# Fitting a minibinder to lambda head decoration protein D

How can a helix grip a surface where greasy side chains lie among polar groups and exposed backbone? Covering nonpolar atoms is generally favorable, but a polar group stripped of water needs a new partner. The strands and loops of our target, bacteriophage lambda head decoration protein D, pose this problem to a 66-residue minibinder. Every structure and binding verdict here comes from computation, not experiment.

Target sequence: MTIQPISSSASYTADRSWLASLHGTDSIETITLDMSKFSAGTHYQVSTDTTQPYSRVLSGVPVGKITASGLYGPFNPAATDGTQNLAGLVFAESLFAPGQPRVPAALLWHGVVKAARVPGGIDTTKVTASVTGPQIRFI

Starting binder: HHDDDLSRPLNRAAMRQRILTEFSIAAYRDDRGPARRLMRRYRRQIRRLGPPFERELRRFFPEFFQ

Here is the predicted structure of the unmutated complex.
């Protein structure tokens, strides 16, 4: 079966209400998400459009780097796999096919973020300050 | 204002992500036809994003750039 191109009407609507400044947007890094760590509803939305079956990772999902694989999963302060350390936030919606295990994403690692607007929320008291890590100020 | 105005950094970042995502789906499906259509559709945007992004596409999806 030939894969259909994503239509121009498939929304890449960037809900960037969590982003408080333009700083860091020229320094976006490309990372690879480990989709086995992400949950529908919390981190991504499943398509309701029968002409477009792709799910979408939400803009603003906070992520951490999984030390063993170098892939990224949702920020989880209780984890021990590396995702307990905030690496940044997914900058724009990232579409992926059903069953797709790895998804490229744009990482915002420097900037000002409205914590209350982060999808799924973020407990900023659990974000460790780092001189060599992400430079995110929460407001 | 249009989301495809690539003089704006936010639009460049969003366009990079859109293109990467569409190529990623094509690579996962192992279907070369959609990749050629994606190259044609986004040709101007890929050139505006420049050589670092073109290298990134070739690195992530070498099967499409032979």

Each variant modifies the incumbent, the best binder so far.

## R29P and R41E

Problem: Is predicted binding diminished in the R29P, R41E variant?

Solution: No, it is essentially undiminished, and the incumbent stays. Binder R29, in helix 1, only grazes target A97 and P98, while R41, in helix 2, brushes target I6, S7 and S8. Neither replacement keeps a stable contact, suggesting that both arginines are peripheral.

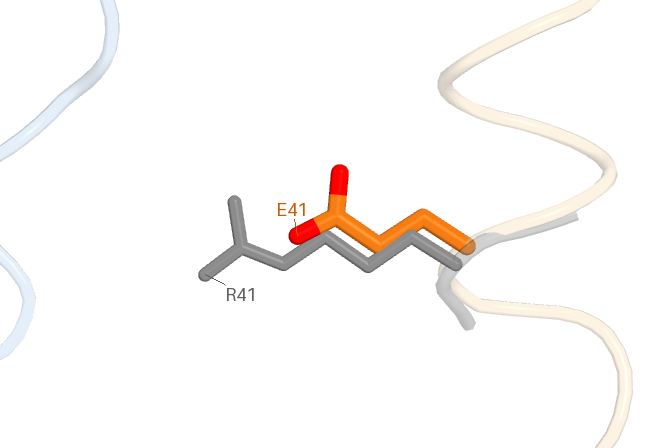
R41E, with the old binder overlaid on the new pose: the old side chain is gray, the new one orange, and no target residue (blue elsewhere) is near enough to draw. Here and below, any dashes link polar atoms that lie close in one sampled model; the text follows the consensus of the predictions, so the two can differ.

## Y28F

Problem: Does Y28F reduce the binder's modelled hold on the target?

Solution: No, the predicted hold is about the same, so we keep tyrosine. From helix 1, either ring lies against the target loop at A97, G99, Q100 and P101. Phenylalanine lacks the hydroxyl that hydrogen-bonds to the G99 backbone, so that bond appears dispensable.

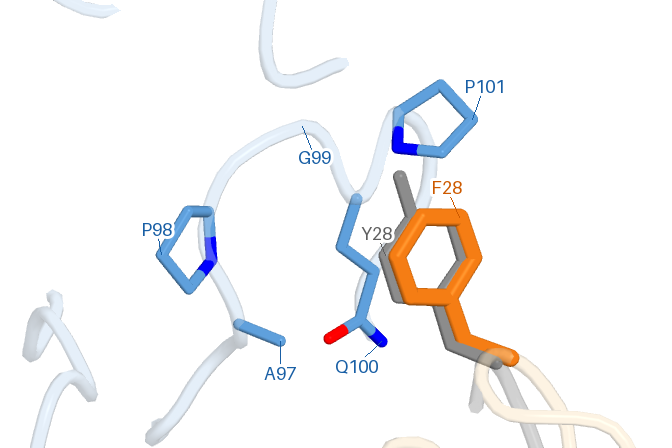
Y28F beside target residues A97 to P101.

## A14D

Problem: Following A14D, how does the binder compare with the incumbent?

Solution: It is predicted to bind better, and A14D carries forward. The helix 1 alanine scarcely reaches target R16 and F91, whereas aspartate forms a salt bridge with that arginine. Pairing opposite charges probably explains the gain, even though binder P9 loses contact with target D26.

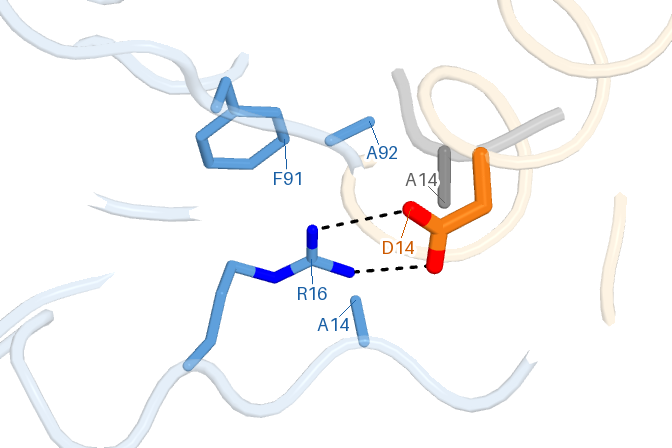
A14D with target A14, R16, F91 and A92.

## S24N

Problem: Can you tell whether S24N compromises binding?

Solution: Predicted binding is compromised, so serine stays. In helix 1, it hydrogen-bonds to target Q100 and rests against P104; asparagine keeps only the latter contact. The pose shifts, and binder Q17 loses its bond to the target A106 backbone. The longer side chain may not fit this spacing.

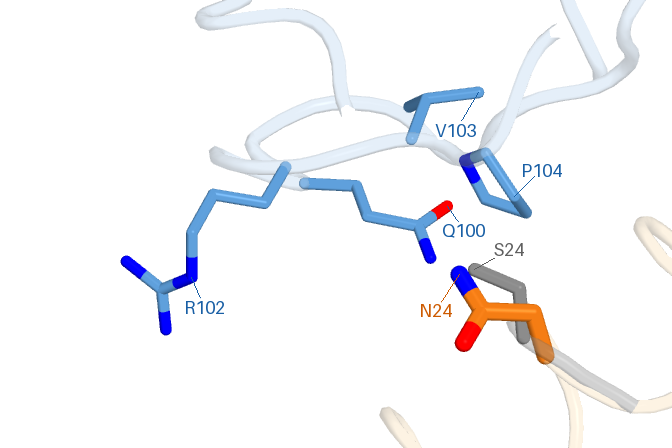
S24N with target Q100, R102, V103 and P104.

## D31V and R41I

Problem: Is the D31V, R41I variant an improvement over the incumbent?

Solution: No, it is computed to be on par and is set aside. Binder loop residue D31 skims target M1, and binder R41 now leans on target P5. Neither replacement settles against the target, and binder T21 loses its packing on target S94. Added hydrophobicity seems of little use without a surface to cover.

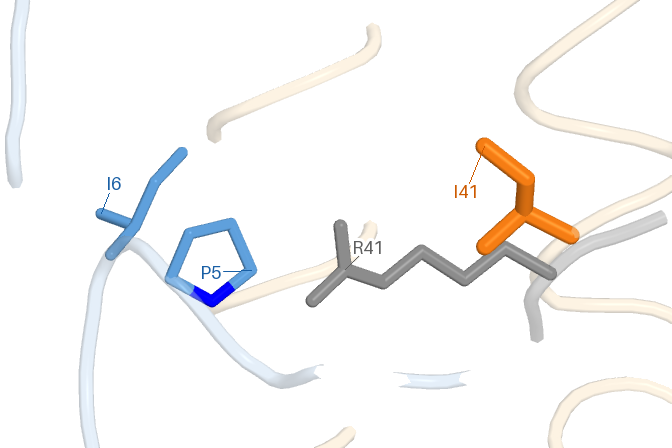
R41I near target P5 and I6.

## L10A

Problem: Does L10A cost us anything in binding?

Solution: No, it gains predicted binding and becomes the incumbent. The helix 1 leucine contacts target R16, L22, T25 and F91, while alanine retains only T25 and F91. However, binder P9 regains target D26, and binder A13 picks up target I28. A smaller side chain may let this end of the helix seat better.

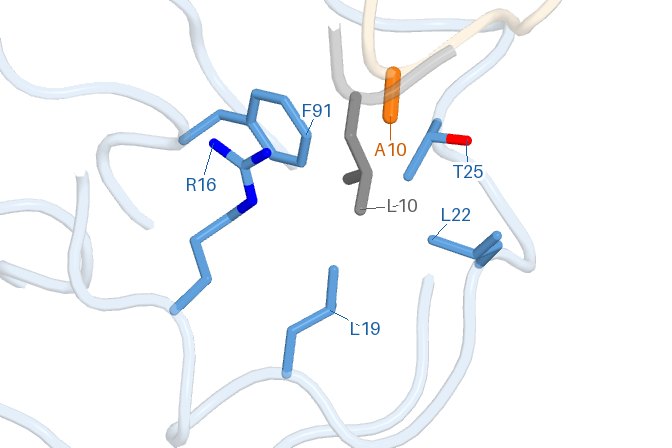
L10A among target R16, L19, L22, T25 and F91.

## T21M and Y28V

Problem: Is binding diminished in the T21M, Y28V variant?

Solution: Yes, predicted binding is diminished, and both substitutions are dropped. Midway along helix 1, methionine extends threonine's contact with target S94 to L95, V103 and P104. Valine, though, keeps only Q100 of the tyrosine's target partners, and binder I25 loses target L95 and F96. Removing the ring is a plausible cause, but the pair prevents us from assigning blame.

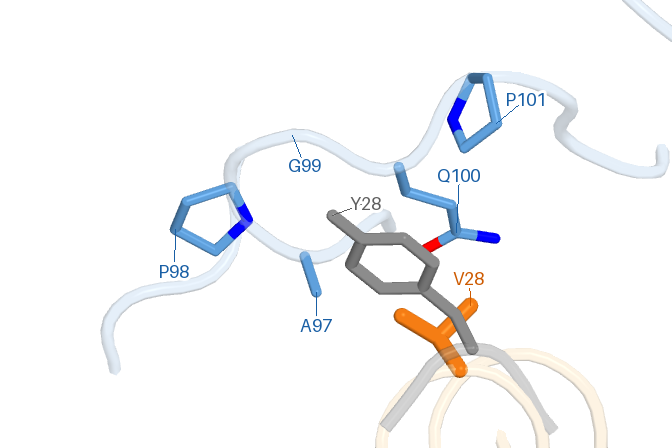
Y28V beside target residues A97 to P101.

## R18H

Problem: Might R18H reduce how well the binder holds on?

Solution: The modelled hold is essentially unaffected, and arginine stays. Binder R18, in helix 1, lies against target Y12, whereas histidine merely grazes target I6, S7 and L95. In helix 3, binder E56 and F60 also lose target T30. The contacts do not explain why these losses are tolerated.

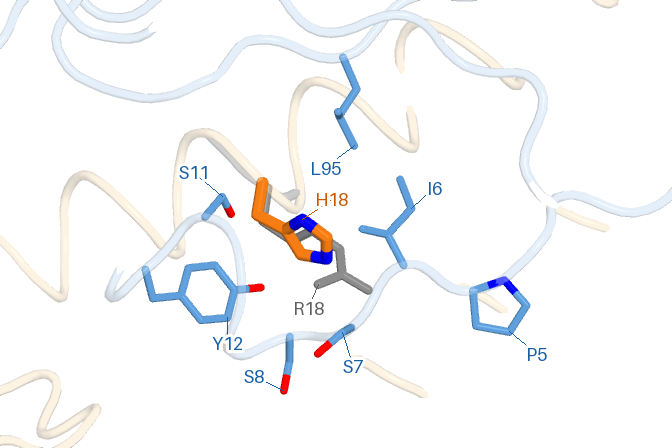
R18H with nearby target residues including I6, S7, Y12 and L95.

## Q17N and R29E

Problem: After Q17N and R29E, how does the binder compare with the incumbent?

Solution: It binds better in the prediction, and both substitutions carry forward. Binder Q17, in helix 1, hydrogen-bonds to target S94 and the backbones of P104 and A106. Asparagine, one methylene shorter, keeps the S94 and A106 bonds and trades P104 for the E93 backbone, still nestling against A92 and A105.

Meanwhile, binder position 29 gives up the hydrogen bond that arginine makes to target Y54 in the incumbent, and binder T21 gains one to target Y12. The shorter amide may match the target backbone better, although neither substitution is tested alone.

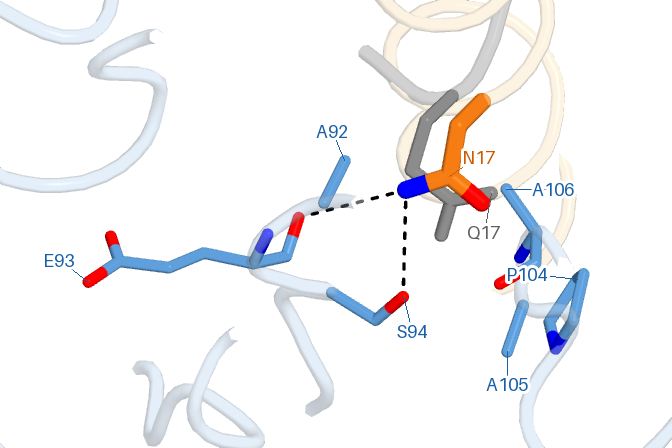
Q17N among target A92, E93, S94, P104, A105 and A106.

## T21Y and P34R

Problem: Would you say T21Y with P34R compromises binding?

Solution: It doesn't; the pair strengthens predicted binding and is kept. Binder T21 bonds to target Y12 and touches S94 and P104, whereas tyrosine lies against S94 and L95. In helix 2, a proline that hardly reaches target I3 becomes an arginine that hydrogen-bonds to target Y54. Binder N17 and R18 lose their packing on target A92 and Y12, respectively. The new packing, the new bond or both could account for the gain.

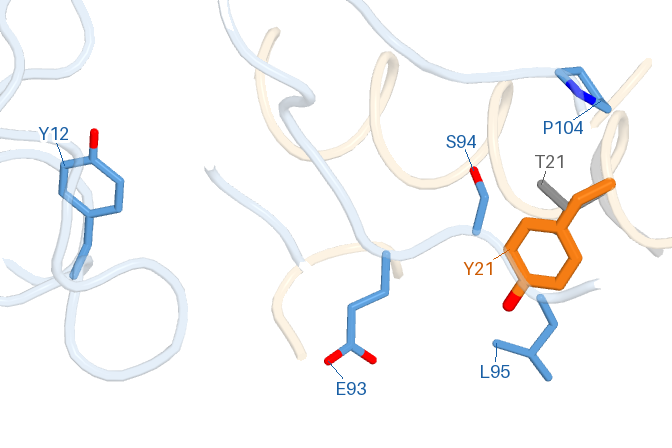
T21Y with target Y12, E93, S94, L95 and P104.

## D14F and N17F

Problem: Is the D14F, N17F variant an improvement?

Solution: No, it is a large predicted step backward and is discarded. No reliable pose emerges, so we must reason from the old contacts. Phenylalanine can replace neither the salt bridge to target R16 nor the hydrogen bonds to target E93, S94 and A106. Either loss, or the added bulk, could be responsible.

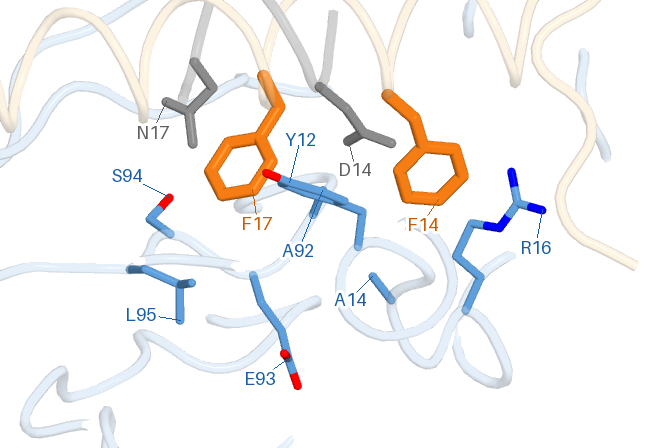
N17F and D14F with target residues including Y12, R16, E93 and S94.

## Y28A

Problem: Does Y28A cost us any binding?

Solution: Yes, much of the predicted binding is lost, and tyrosine stays. The variant cannot be placed on the target with confidence. A methyl group presumably cannot cover target A97, G99, Q100 and P101 as the ring does. Since phenylalanine is tolerated in an earlier variant, the ring appears to matter more than its hydroxyl.

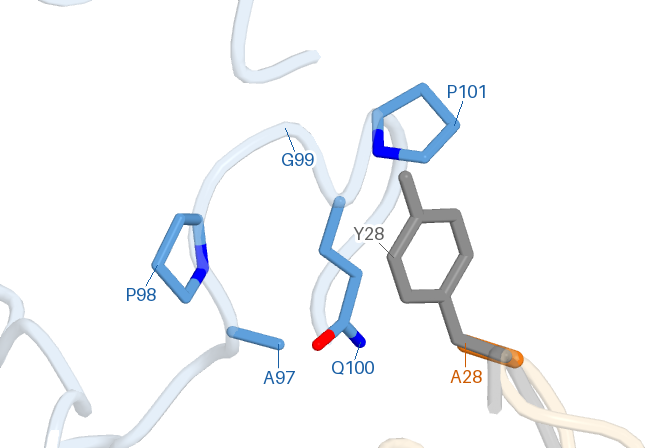
Y28A, overlaid on the earlier design's pose, beside target A97 to P101.

## N17E

Problem: Is binding diminished in the N17E variant?

Solution: Yes, predicted binding is greatly diminished, with no dependable pose, so asparagine remains. Its amide both donates and accepts hydrogen bonds, suiting target S94 and the E93 and A106 backbones. Charged glutamate can only accept, and would probably bury a negative charge near target E93.

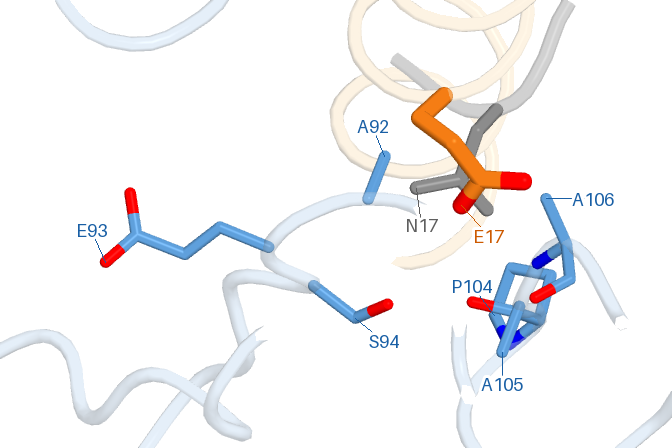
N17E among target A92 to S94 and P104 to A106.

## Y21S and D30G

Problem: Do Y21S and D30G loosen the binder's hold?

Solution: No, the computed hold is about the same, and the incumbent stands. Serine keeps tyrosine's contact with target L95 but loses S94. Binder loop position 30 has no lasting target contact before or after. Binder A10 and N17 regain target F91 and A92, respectively, perhaps compensating. The ring at binder position 21 therefore seems optional.

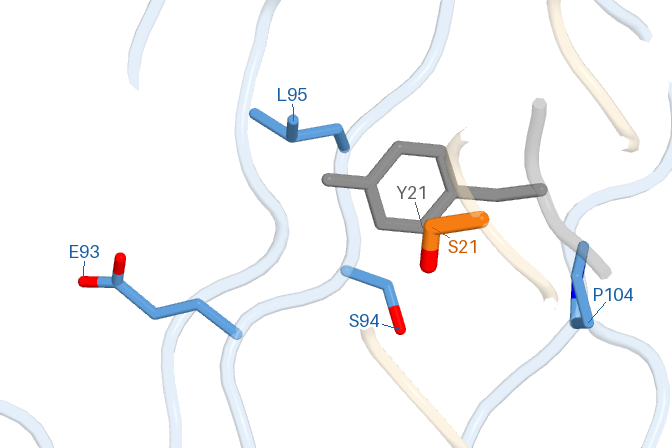
Y21S with target E93, S94, L95 and P104.

## D14P and E56L

Problem: Following D14P and E56L, how does the binder compare with the incumbent?

Solution: It is predicted to bind far worse, has no trustworthy pose, and is dropped. Proline removes the charge that pairs with target R16 and may distort helix 1. Leucine cannot make the hydrogen bond from binder E56 to target T30. The R18H variant loses that bond without penalty, so proline is the likelier cause, though it is not isolated.

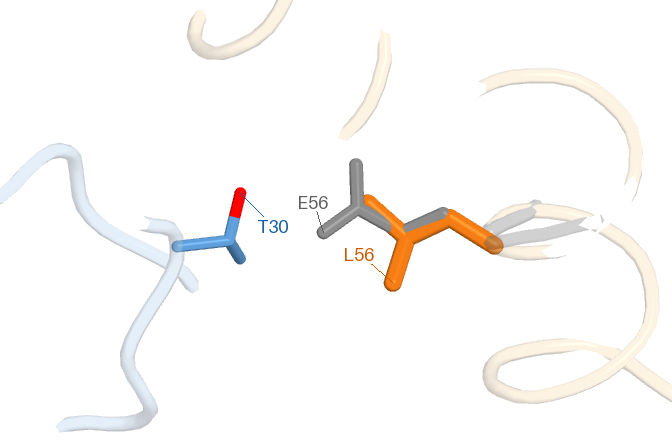
E56L, overlaid on the earlier design's pose, beside target T30.

## N17L and I25M

Problem: Does N17L with I25M compromise binding?

Solution: Yes, predicted binding is severely compromised, the pose is uncertain, and neither substitution is kept. Leucine is close to asparagine in size, but its side chain cannot hydrogen-bond to target E93, S94 or A106. Flexible methionine replaces the helix 1 isoleucine seated against target Y54, L95 and F96. Losing the amide fits the other results at position 17, although methionine may contribute.

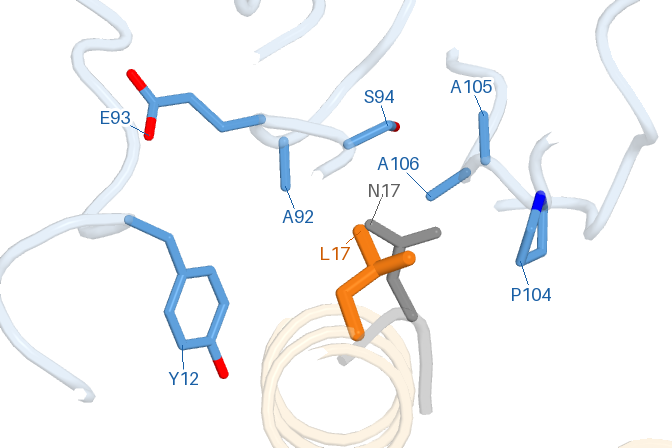
N17L with target residues including E93, S94, A105 and A106.

## What this target wants from a binder

The best design carries L10A, A14D, Q17N, T21Y, R29E and P34R. It is predicted to bind far better than the start, with a confidently modelled interface.

Final sequence: HHDDDLSRPANRADMRNRILYEFSIAAYEDDRGRARRLMRRYRRQIRRLGPPFERELRRFFPEFFQ

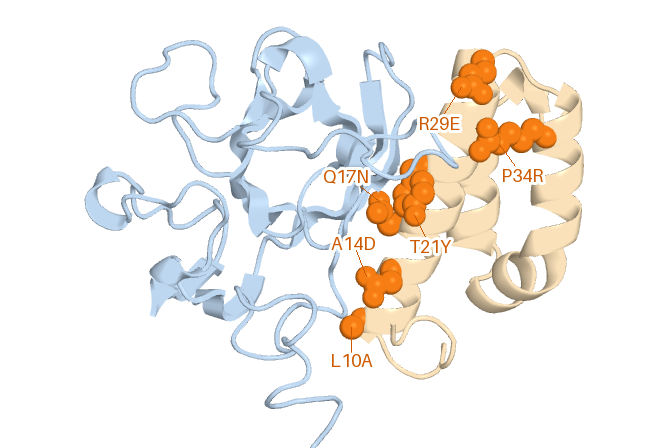
The final complex, with the target pale blue, the binder pale orange and side chains that differ from the start as orange spheres.

The predictions favor an interface carried by binder helix 1. Its polar positions want aspartate at 14 for target R16, a neutral amide at 17 for target S94 and the nearby backbone, and a small serine at 24 for target Q100.

For packing, they favor a small residue at binder position 10 and an aromatic ring at 28 against the target's A97 to P101 loop. Binder L20 and I25 add nonpolar contacts, and R34 bonds to target Y54, though none is tested alone. Binder positions 18, 21, 29, 30, 31 and 41 appear more permissive.

The predictions argue against shrinking the ring at 28, lengthening 24 to asparagine or placing a negative charge at 17. On the weaker evidence of paired substitutions, they also disfavor hydrophobic residues at 17 and phenylalanine or proline at 14.